Interviewer: What are the two molecules, and how does the starting design sit?

Designer: The target is a Tox-REase-9 domain-containing protein from Actinomycetes, perhaps one domain of it. The binder is a nanobody, with both chains numbered straight along the sequences shown.

Target: MSYKNALGAGCDFEVTLPSGLRPDAVDWKNRVVRELKSDAKSSQATGRRQLKQYVAELEEMTGQSWTGHLDTYKRFG
Starting binder: QVQLVESGGGSVQAGGSLRLSCAASGKELKVYILGWFRQAPGKEREGVAALVGYLGETYYADSVKGRFTVSLDNAKNTVYLQMNSLKPEDTALYYCAANPGRIRDLLLPSEYKYWGQGTQVTVSA

Backbone model:
């Protein structure tokens, strides 16, 4: 998957948070959590809601500030 | 609802080594703060070693520093305590513990939510 290659070895792609939430990528060192969605408006809205939940849990877990980052891919070539 | 099961305890002579294992089911340990604790008869439970699963950072009680090593195997969802140069003073019931949230004192038992049942380590002179 080119998403894993683009983000490199600094991200963890196999994370299930204690709540059961499953972000697409977590950068533990830089405190960035990422979700990958299509560029559809509804998909992006879903991704932003998911990221808000991930950030809240990660901030509770670590006691530190986190950034949610929505990554998008283009539908239809 | 993480379930923790310790194993690997036993009897050994002073100077010997043992490796304790704590296998988890239900949840991935890498997103937890993990601790090893021990309690000898007539004494309070005390912290031995801790590991921040998602950062790999380790912490040790002064009494075991340089002799014990904590580690996490993500594939097996198992935390280990390698105990070298064992002393009779290390004789205790050893517990594995895990906490989903942040901890201020990683070696303080009251900070941890989930506990195993313990495995006995006996070190003879």
């Amino acid at each position: 998957m080119s998403y894993k290659n683009a983000l490199g070895a600094g991200c963890d792609f196999e994370v299930t948070l204690p709540s059961g939430l499953r972000p697409d990528a977590v950068d533990w060192k830089n405190r960035v959590v990422r979700e990958l969605k299509s560029d559809a408006k509804s998909s992006q809205a879903t991704g932003r809601r998911q990221l808000k939940q991930y950030v809240a849990e990660l901030e509770e877990m670590t006691g530190q500030s986190w950034t949610g980052h929505l990554d998008t891919y283009k539908r239809f070539g | 609802q993480v379930q923790l099961v310790e194993s690997g305890g036993g009897s050994v002579q002073a100077g010997g080594s043992l490796r304790l294992s704590c296998a988890a089911s239900g949840k991935e340990l890498k997103v937890y703060i993990l601790g090893w604790f021990r309690q000898a008869p007539g004494k309070e439970r005390e912290g031995v070693a801790a590991l921040v699963g998602y950062l790999g950072e380790t912490y040790y009680a002064d009494s075991v520093k340089g002799r014990f090593t904590v580690s996490l195997d993500n594939a097996k969802n198992t935390v280990y305590l390698q105990m070298n140069s064992l002393k009779p003073e290390d004789t205790a019931l050893y517990y594995c513990a895990a906490n989903p949230g942040r901890i201020r004192d990683l070696l303080l038992p009251s900070e941890y939510k989930y506990w195993g049942q313990g495995t006995q380590v006996t070190v003879s002179a």

Designer: Binder loop CDR1 meets the target loop from D12 to P18. K27's side chain hydrogen-bonds to P18's backbone. K30 forms a salt bridge with D12, hydrogen-bonds to E14's backbone and rests on V15. V31 and Y32 cover P18, and V31 also reaches W28. In CDR2, Y54 lies against W28 and T62, with L55 also on W28. In CDR3, P100 meets P18, while R102 pairs backbone to backbone with M61 and touches T62 and G63. All of this is computed, not measured, binding effects included, and it could be wrong.

Interviewer: Take Y54P+L55I+G101R+R102K. Is that mutant a weaker or stronger partner for the target?

Designer: Y54 and L55 cover the target's W28, R102 holds M61, and G101 only grazes M61. Much weaker, it appears, so the starting design remains the baseline. The model settles on no reliable pose. Proline has no aromatic ring to offer W28, which may contribute, but four edits came together.

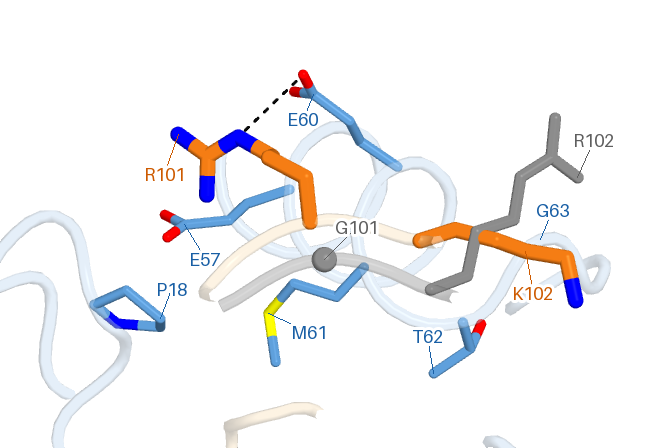
Old side chains are gray, new ones orange and target residues blue: R102K and G101R near the target's E60, M61, T62 and G63. Dashes in these pictures mark polar contacts in a single prediction; only those that persist from model to model count as bonds in the text.

Interviewer: How would binding shift if the binder took on L55R alone?

Designer: L55 is a greasy side chain resting on the target's W28. Binding would likely weaken, and the baseline stands. The complex can no longer be placed with confidence. My inference is that a long, charged arginine suits that aromatic neighbor less well than leucine does.

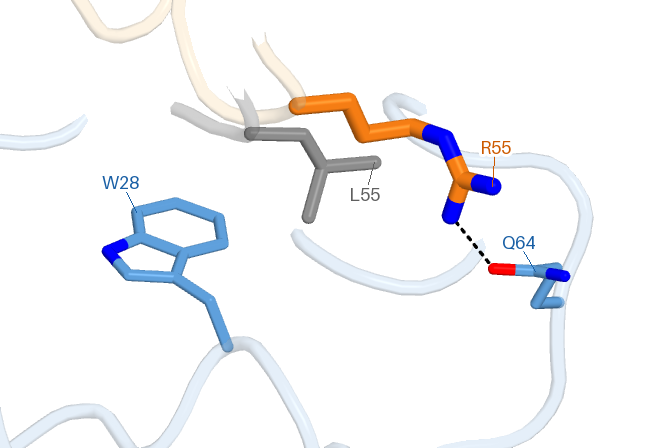
L55R, with the target's W28 and Q64.

Interviewer: Should I expect Y32F+Y54F+L55E+R102W to boost binding?

Designer: Those residues cover the target's P18 (Y32), W28 (Y54 and L55), T62 (Y54 and R102) and G63 (R102), and R102 also pairs with M61's backbone. No, expect a steep decline; the baseline is unchanged. No dependable pose emerges. Both phenylalanines lose a hydroxyl and L55E adds a negative charge, but the blame can't be divided.

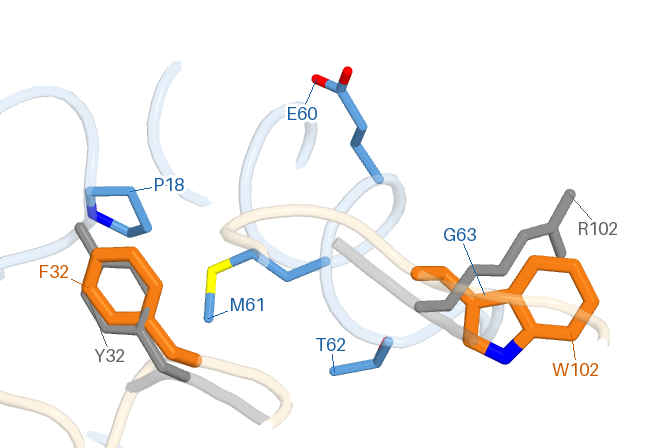
R102W and Y32F, with the target's P18, E60, M61, T62 and G63.

Interviewer: Would E28T+K30R+V31L+G53R hurt how this binder sticks to the target?

Designer: K30 bridges to the target's D12, V31 covers P18 and W28, E28 brushes E14, V15 and T16, and G53 has no steady contact. Yes, it's predicted to hurt badly, so the edits are dropped. The pose is uncertain, and the old contacts don't explain the size of the loss, since K30R keeps the positive charge and V31L stays greasy.

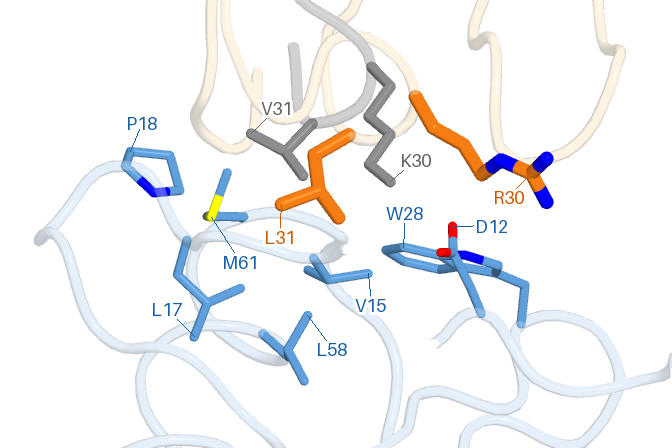
V31L and K30R, with the target's D12, V15, P18, W28 and M61.

Interviewer: Is the K30G+V31T+Y54G+R102T mutant a weaker or stronger partner?

Designer: The originals supply the salt bridge to the target's D12, the cover on P18 and W28, and the contacts at M61, T62 and G63. Far weaker, it appears, and the baseline holds. The model finds no trustworthy pose. Glycine at 30 and 54 removes a charge and an aromatic ring, a plausible cause, though the four edits can't be separated.

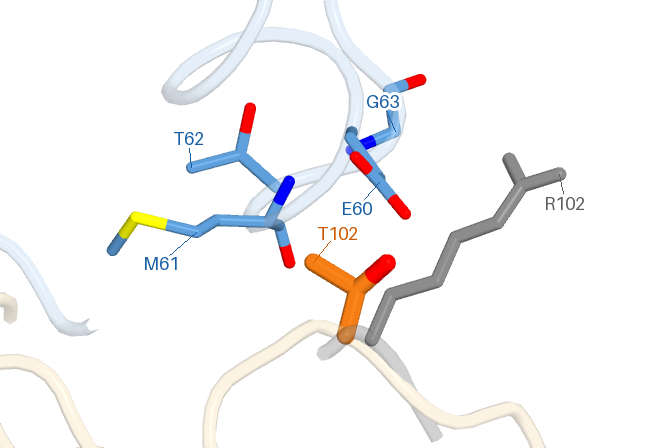
R102T laid onto the earlier design's pose, with the target's E60, M61, T62 and G63.

Interviewer: How would binding shift with just Y54I?

Designer: Y54 lies on the target's W28 and T62. Binding would probably weaken a great deal, so Y54 stays. The predicted pose loses its certainty. Isoleucine is greasy but lacks tyrosine's ring and hydroxyl, and that is the likely reason.

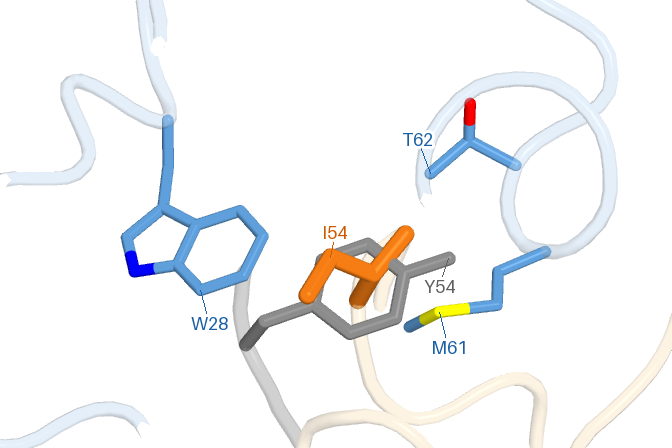
Y54I, with the target's W28, M61 and T62.

Interviewer: Should I expect V31I+G101I to boost binding?

Designer: V31 covers the target's P18 and W28, while G101 only grazes M61. Yes, a boost is likely, and this mutant becomes the baseline. I31 keeps both contacts, and I101 lightly touches E60 and M61. L55 gains the target's K29, but Y32 and P100 lose P18, and R102 loses G63. The contact changes are mixed, so they don't explain the gain.

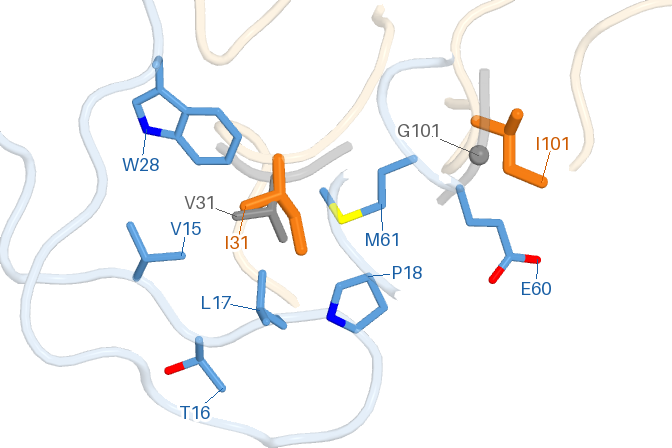
V31I and G101I, with the target's P18, W28, E60 and M61.

Interviewer: On that baseline, would I31V hurt how the binder sticks?

Designer: This restores the original valine where I31 meets the target's P18 and W28. No, it should help, actually, and by a wide margin. The new baseline is the starting design plus G101I. V31 now touches L17 as well as P18 and W28, Y32 and P100 regain P18, and I101 rests on E60, while L55 loses K29 and R102 loses T62. The slimmer valine probably lets the neighboring side chains settle closer. It also suggests that G101I carried the previous gain.

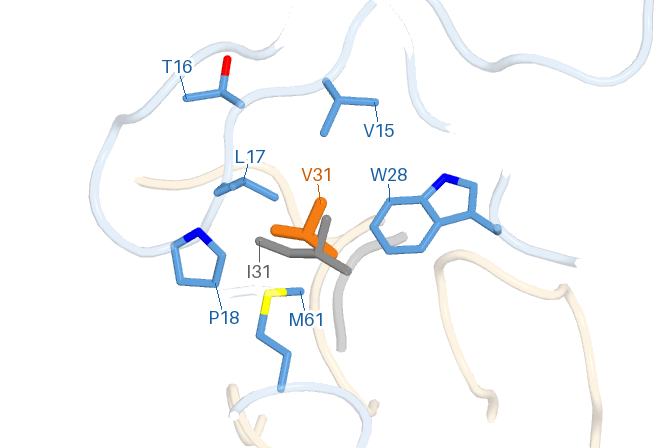
I31V, with the target's L17, P18, W28 and M61.

Interviewer: Is the R102Y mutant a weaker or stronger partner?

Designer: In this baseline, R102 keeps only its backbone pairing with the target's M61. Weaker, it appears, so R102 stays for now. Yet Y102 pairs by backbone with both E60 and M61 and touches T62 and G63, and Y54 gains a hydrogen bond to M61's backbone. Only V31's touch on L17 goes. The contacts don't account for the predicted drop.

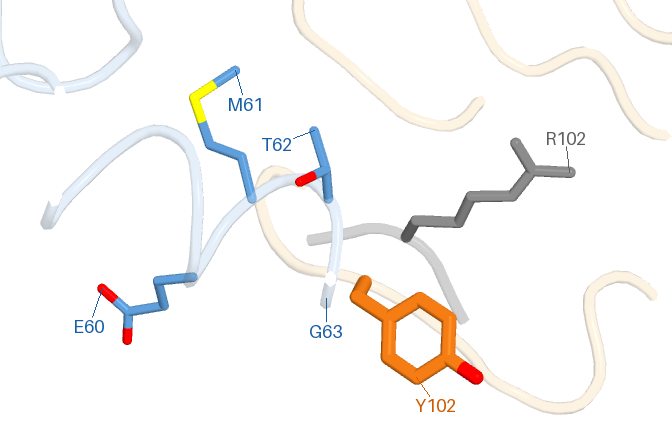
R102Y, with the target's E60, M61, T62 and G63.

Interviewer: How would binding shift with L55N+I101K+R102Y+L106K?

Designer: L55 rests on the target's W28, I101 on E60, R102 pairs with M61, and L106 has no steady contact. Binding would probably strengthen, and all four edits join the baseline. K101 now forms a salt bridge with E60, a natural match of opposite charges. Y102 pairs with E60 and M61 and touches T62 and G63, Y54 hydrogen-bonds to M61's backbone, and V31 reaches M61. N55 and K106 make no steady contact. The salt bridge is a reasonable explanation, but no single edit earns the credit.

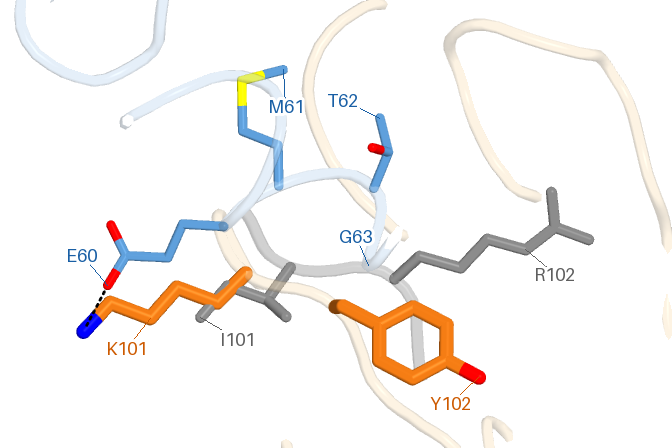
R102Y and I101K, with the target's E60, M61, T62 and G63.

Interviewer: Should I expect Y32F+Y54M to boost binding now?

Designer: Y32 covers the target's P18; Y54 covers W28 and T62 and hydrogen-bonds to M61's backbone. No, expect a sharp decline, with the baseline kept. F32 only grazes P18. M54 still touches W28, M61 and T62 but has no hydroxyl, so the hydrogen bond disappears. That loss may matter, though the two edits aren't separated.

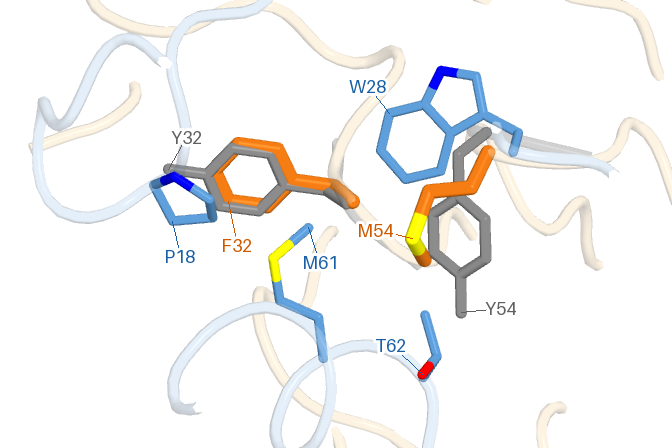
Y54M and Y32F, with the target's P18, W28, M61 and T62.

Interviewer: Would K27R+V31P+Y32F+Y102F hurt the binder's grip?

Designer: K27 hydrogen-bonds to P18's backbone on the target, V31 covers P18, W28 and M61, Y32 covers P18, and Y102 spans E60 to G63. Yes, it's predicted to hurt severely, so none is kept. R27, F32 and F102 hold their contacts. P31 keeps only P18, and K30 loses E14 and V15. The trouble may lie around positions 30 and 31, but that is a guess from a bundle.

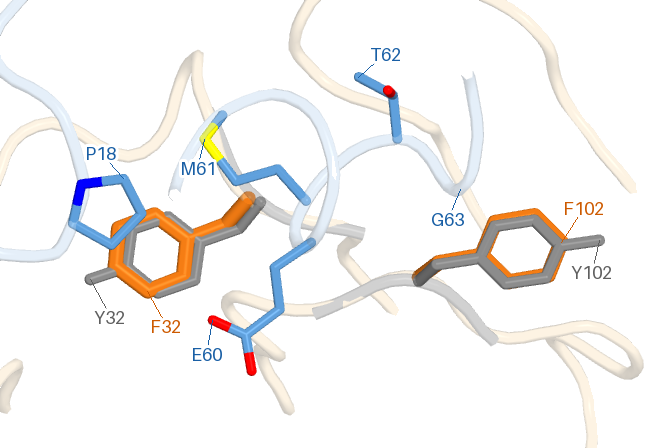
Y102F and Y32F, with the target's P18, E60, M61, T62 and G63.

Interviewer: Is Y32E+I33R+Y54F+P100A a weaker or stronger partner?

Designer: Y32 and P100 both cover the target's P18, Y54 holds W28, M61 and T62, and I33 barely reaches M61. Much weaker, it appears; the baseline survives. The pose is unreliable. Two new charges replace a tyrosine and a greasy isoleucine, which could disturb the fit, though nothing isolates them.

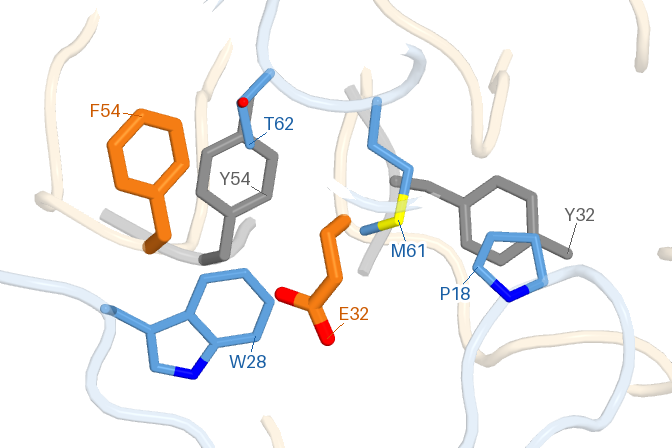
Y54F and Y32E laid onto the earlier design's pose, with the target's P18, W28, M61 and T62.

Interviewer: How would binding shift with K30Y+Y32W+Y54S+K101S?

Designer: K30 and K101 form salt bridges with the target's D12 and E60; Y32 covers P18, and Y54 holds W28, T62 and M61. Binding would likely weaken drastically, so the baseline carries on. No firm pose appears. Losing both positive charges opposite acidic residues is a likely factor, but only one among four edits.

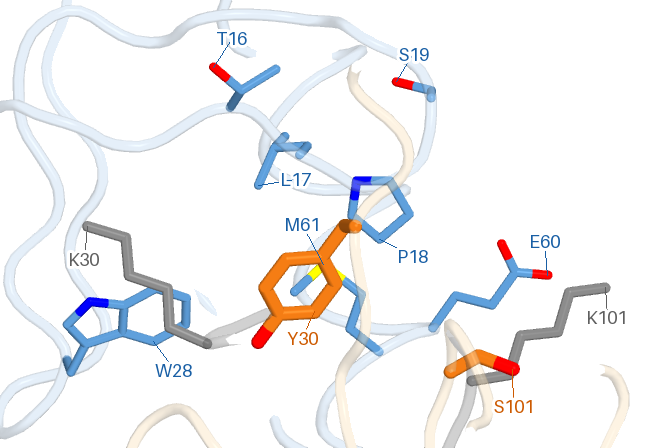
K30Y and K101S laid onto the earlier design's pose, with the target's P18, W28, E60 and M61.

Interviewer: Should I expect E28T+Y102R to boost binding?

Designer: E28 just grazes the target's E14 and T16, while Y102 pairs with E60 and M61 and touches T62 and G63. No, expect a large decline, and Y102 stays. R102 keeps M61, T62 and G63 but loses the pairing with E60. T28 has no steady contact, and K30 loses E14 and V15. Those lost contacts fit the result, without showing which edit matters more.

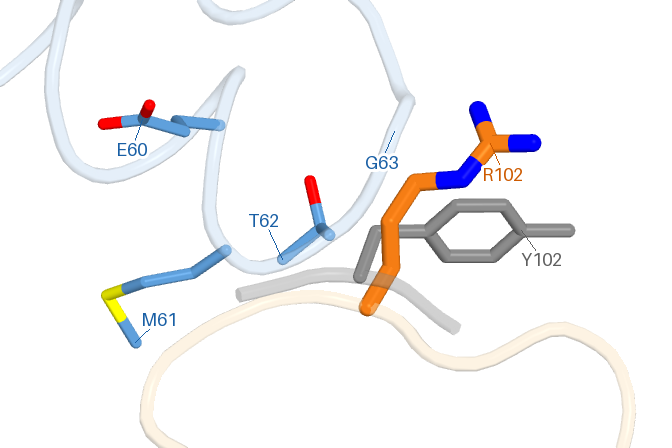
Y102R, with the target's E60, M61, T62 and G63.

Interviewer: Would K30R+V31F+K101G+Y102R hurt binding?

Designer: K30 and K101 bridge to the target's D12 and E60, V31 fits against P18, W28 and M61, and Y102 runs along E60 to G63. Yes, it's predicted to hurt heavily; the baseline remains. The model can't fix a pose. Glycine gives E60 no charged partner, and phenylalanine is much bulkier than valine. Either could contribute.

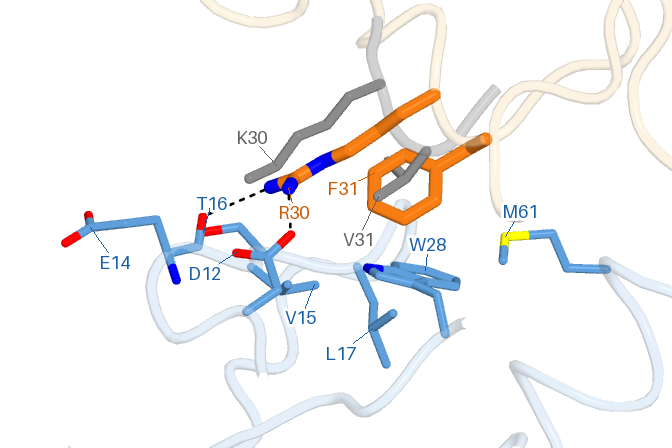
V31F and K30R, with the target's D12, E14, W28 and M61.

Interviewer: Is the P100F mutant a weaker or stronger partner?

Designer: P100 rests on the target's P18. Weaker, it appears, so proline is retained. F100 still touches P18, so the listed contacts don't explain the drop. The larger side chain may simply fit less neatly.

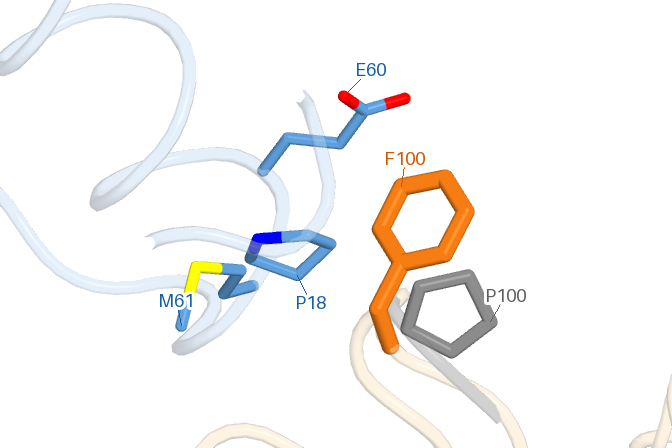
P100F, with the target's P18, E60 and M61.

Interviewer: How would binding shift with Y32H?

Designer: Y32 covers the target's P18. Binding would likely weaken greatly, and Y32 stays. The pose becomes uncertain. Histidine's ring is smaller and more polar than tyrosine's, probably a poorer cover for proline.

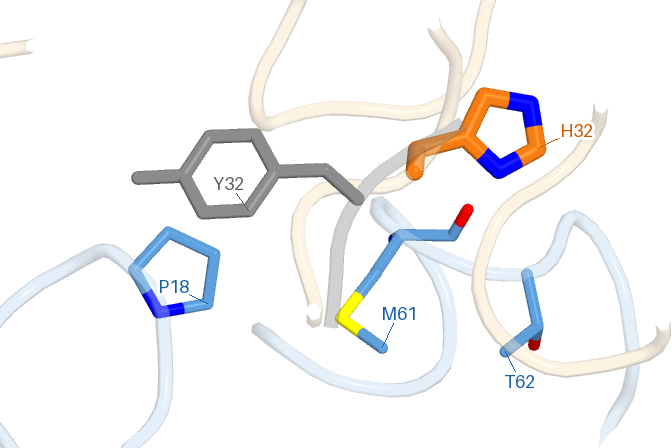
Y32H, with the target's P18, M61 and T62.

Interviewer: Should I expect Y54R+Y102F to boost binding?

Designer: Y54 covers the target's W28 and T62 and hydrogen-bonds to M61's backbone; Y102 spans E60 to G63. No, expect a major decline, and neither edit is adopted. F102 keeps its contacts. R54 still touches W28 and T62 but loses the hydrogen bond, and K101 loses E60 altogether. Those losses fit the prediction, though the edits came as a pair.

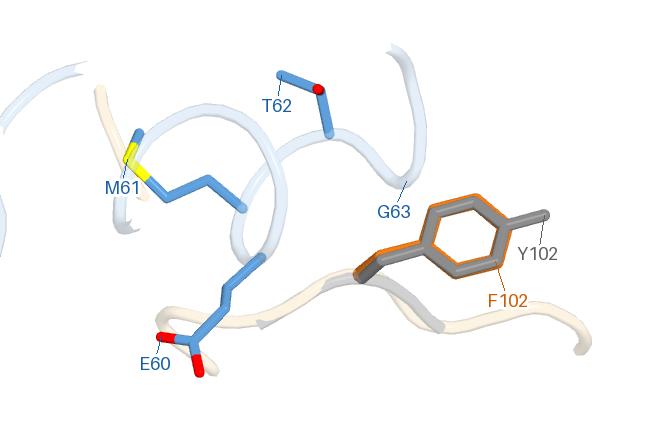
Y102F, with the target's E60, M61, T62 and G63.

Interviewer: So which design comes out ahead?

Designer: The baseline holding L55N+G101K+R102Y+L106K relative to the start, which is predicted to bind far better than the starting design.

Best design: QVQLVESGGGSVQAGGSLRLSCAASGKELKVYILGWFRQAPGKEREGVAALVGYNGETYYADSVKGRFTVSLDNAKNTVYLQMNSLKPEDTALYYCAANPKYIRDKLLPSEYKYWGQGTQVTVSA

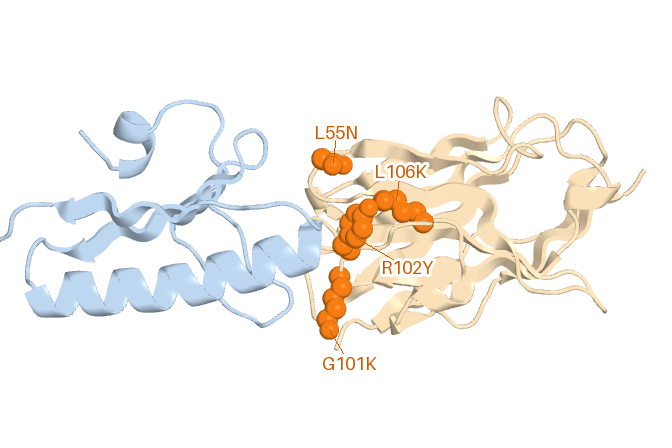
The whole complex, with the target pale blue, the binder pale orange and the side chains that differ from the start as orange spheres.

Interviewer: What does this target want from a binder?

Designer: The predictions favor three anchors. First, positive side chains opposite acids: K30 facing D12 and K101 facing E60. Every replacement of either lysine fell in a losing bundle, so the support is suggestive, and K30R shows that charge alone may not suffice.

Second, a snug cover over P18 and W28. Tyrosine is favored at 32 and 54, where Y32H and Y54I each cost a lot alone. Valine is favored over isoleucine at 31, and proline over phenylalanine at 100. K27 adds a hydrogen bond to P18's backbone, but its one replacement, arginine, kept that contact within a losing bundle.

Third, CDR3 backbone pairing with E60 and M61. Tyrosine at 102 belongs to the best design, yet it looked worse when tried alone beside I101, so its value seems to depend on its neighbors.

Avoid arginine at 55; asparagine is tolerated there within the best combination, despite making no steady contact. Avoid bulk at 31 and 100, and don't trade away the tyrosines at 32 and 54. A preserved contact list is no guarantee: several mutants kept most of theirs and were still predicted to bind worse.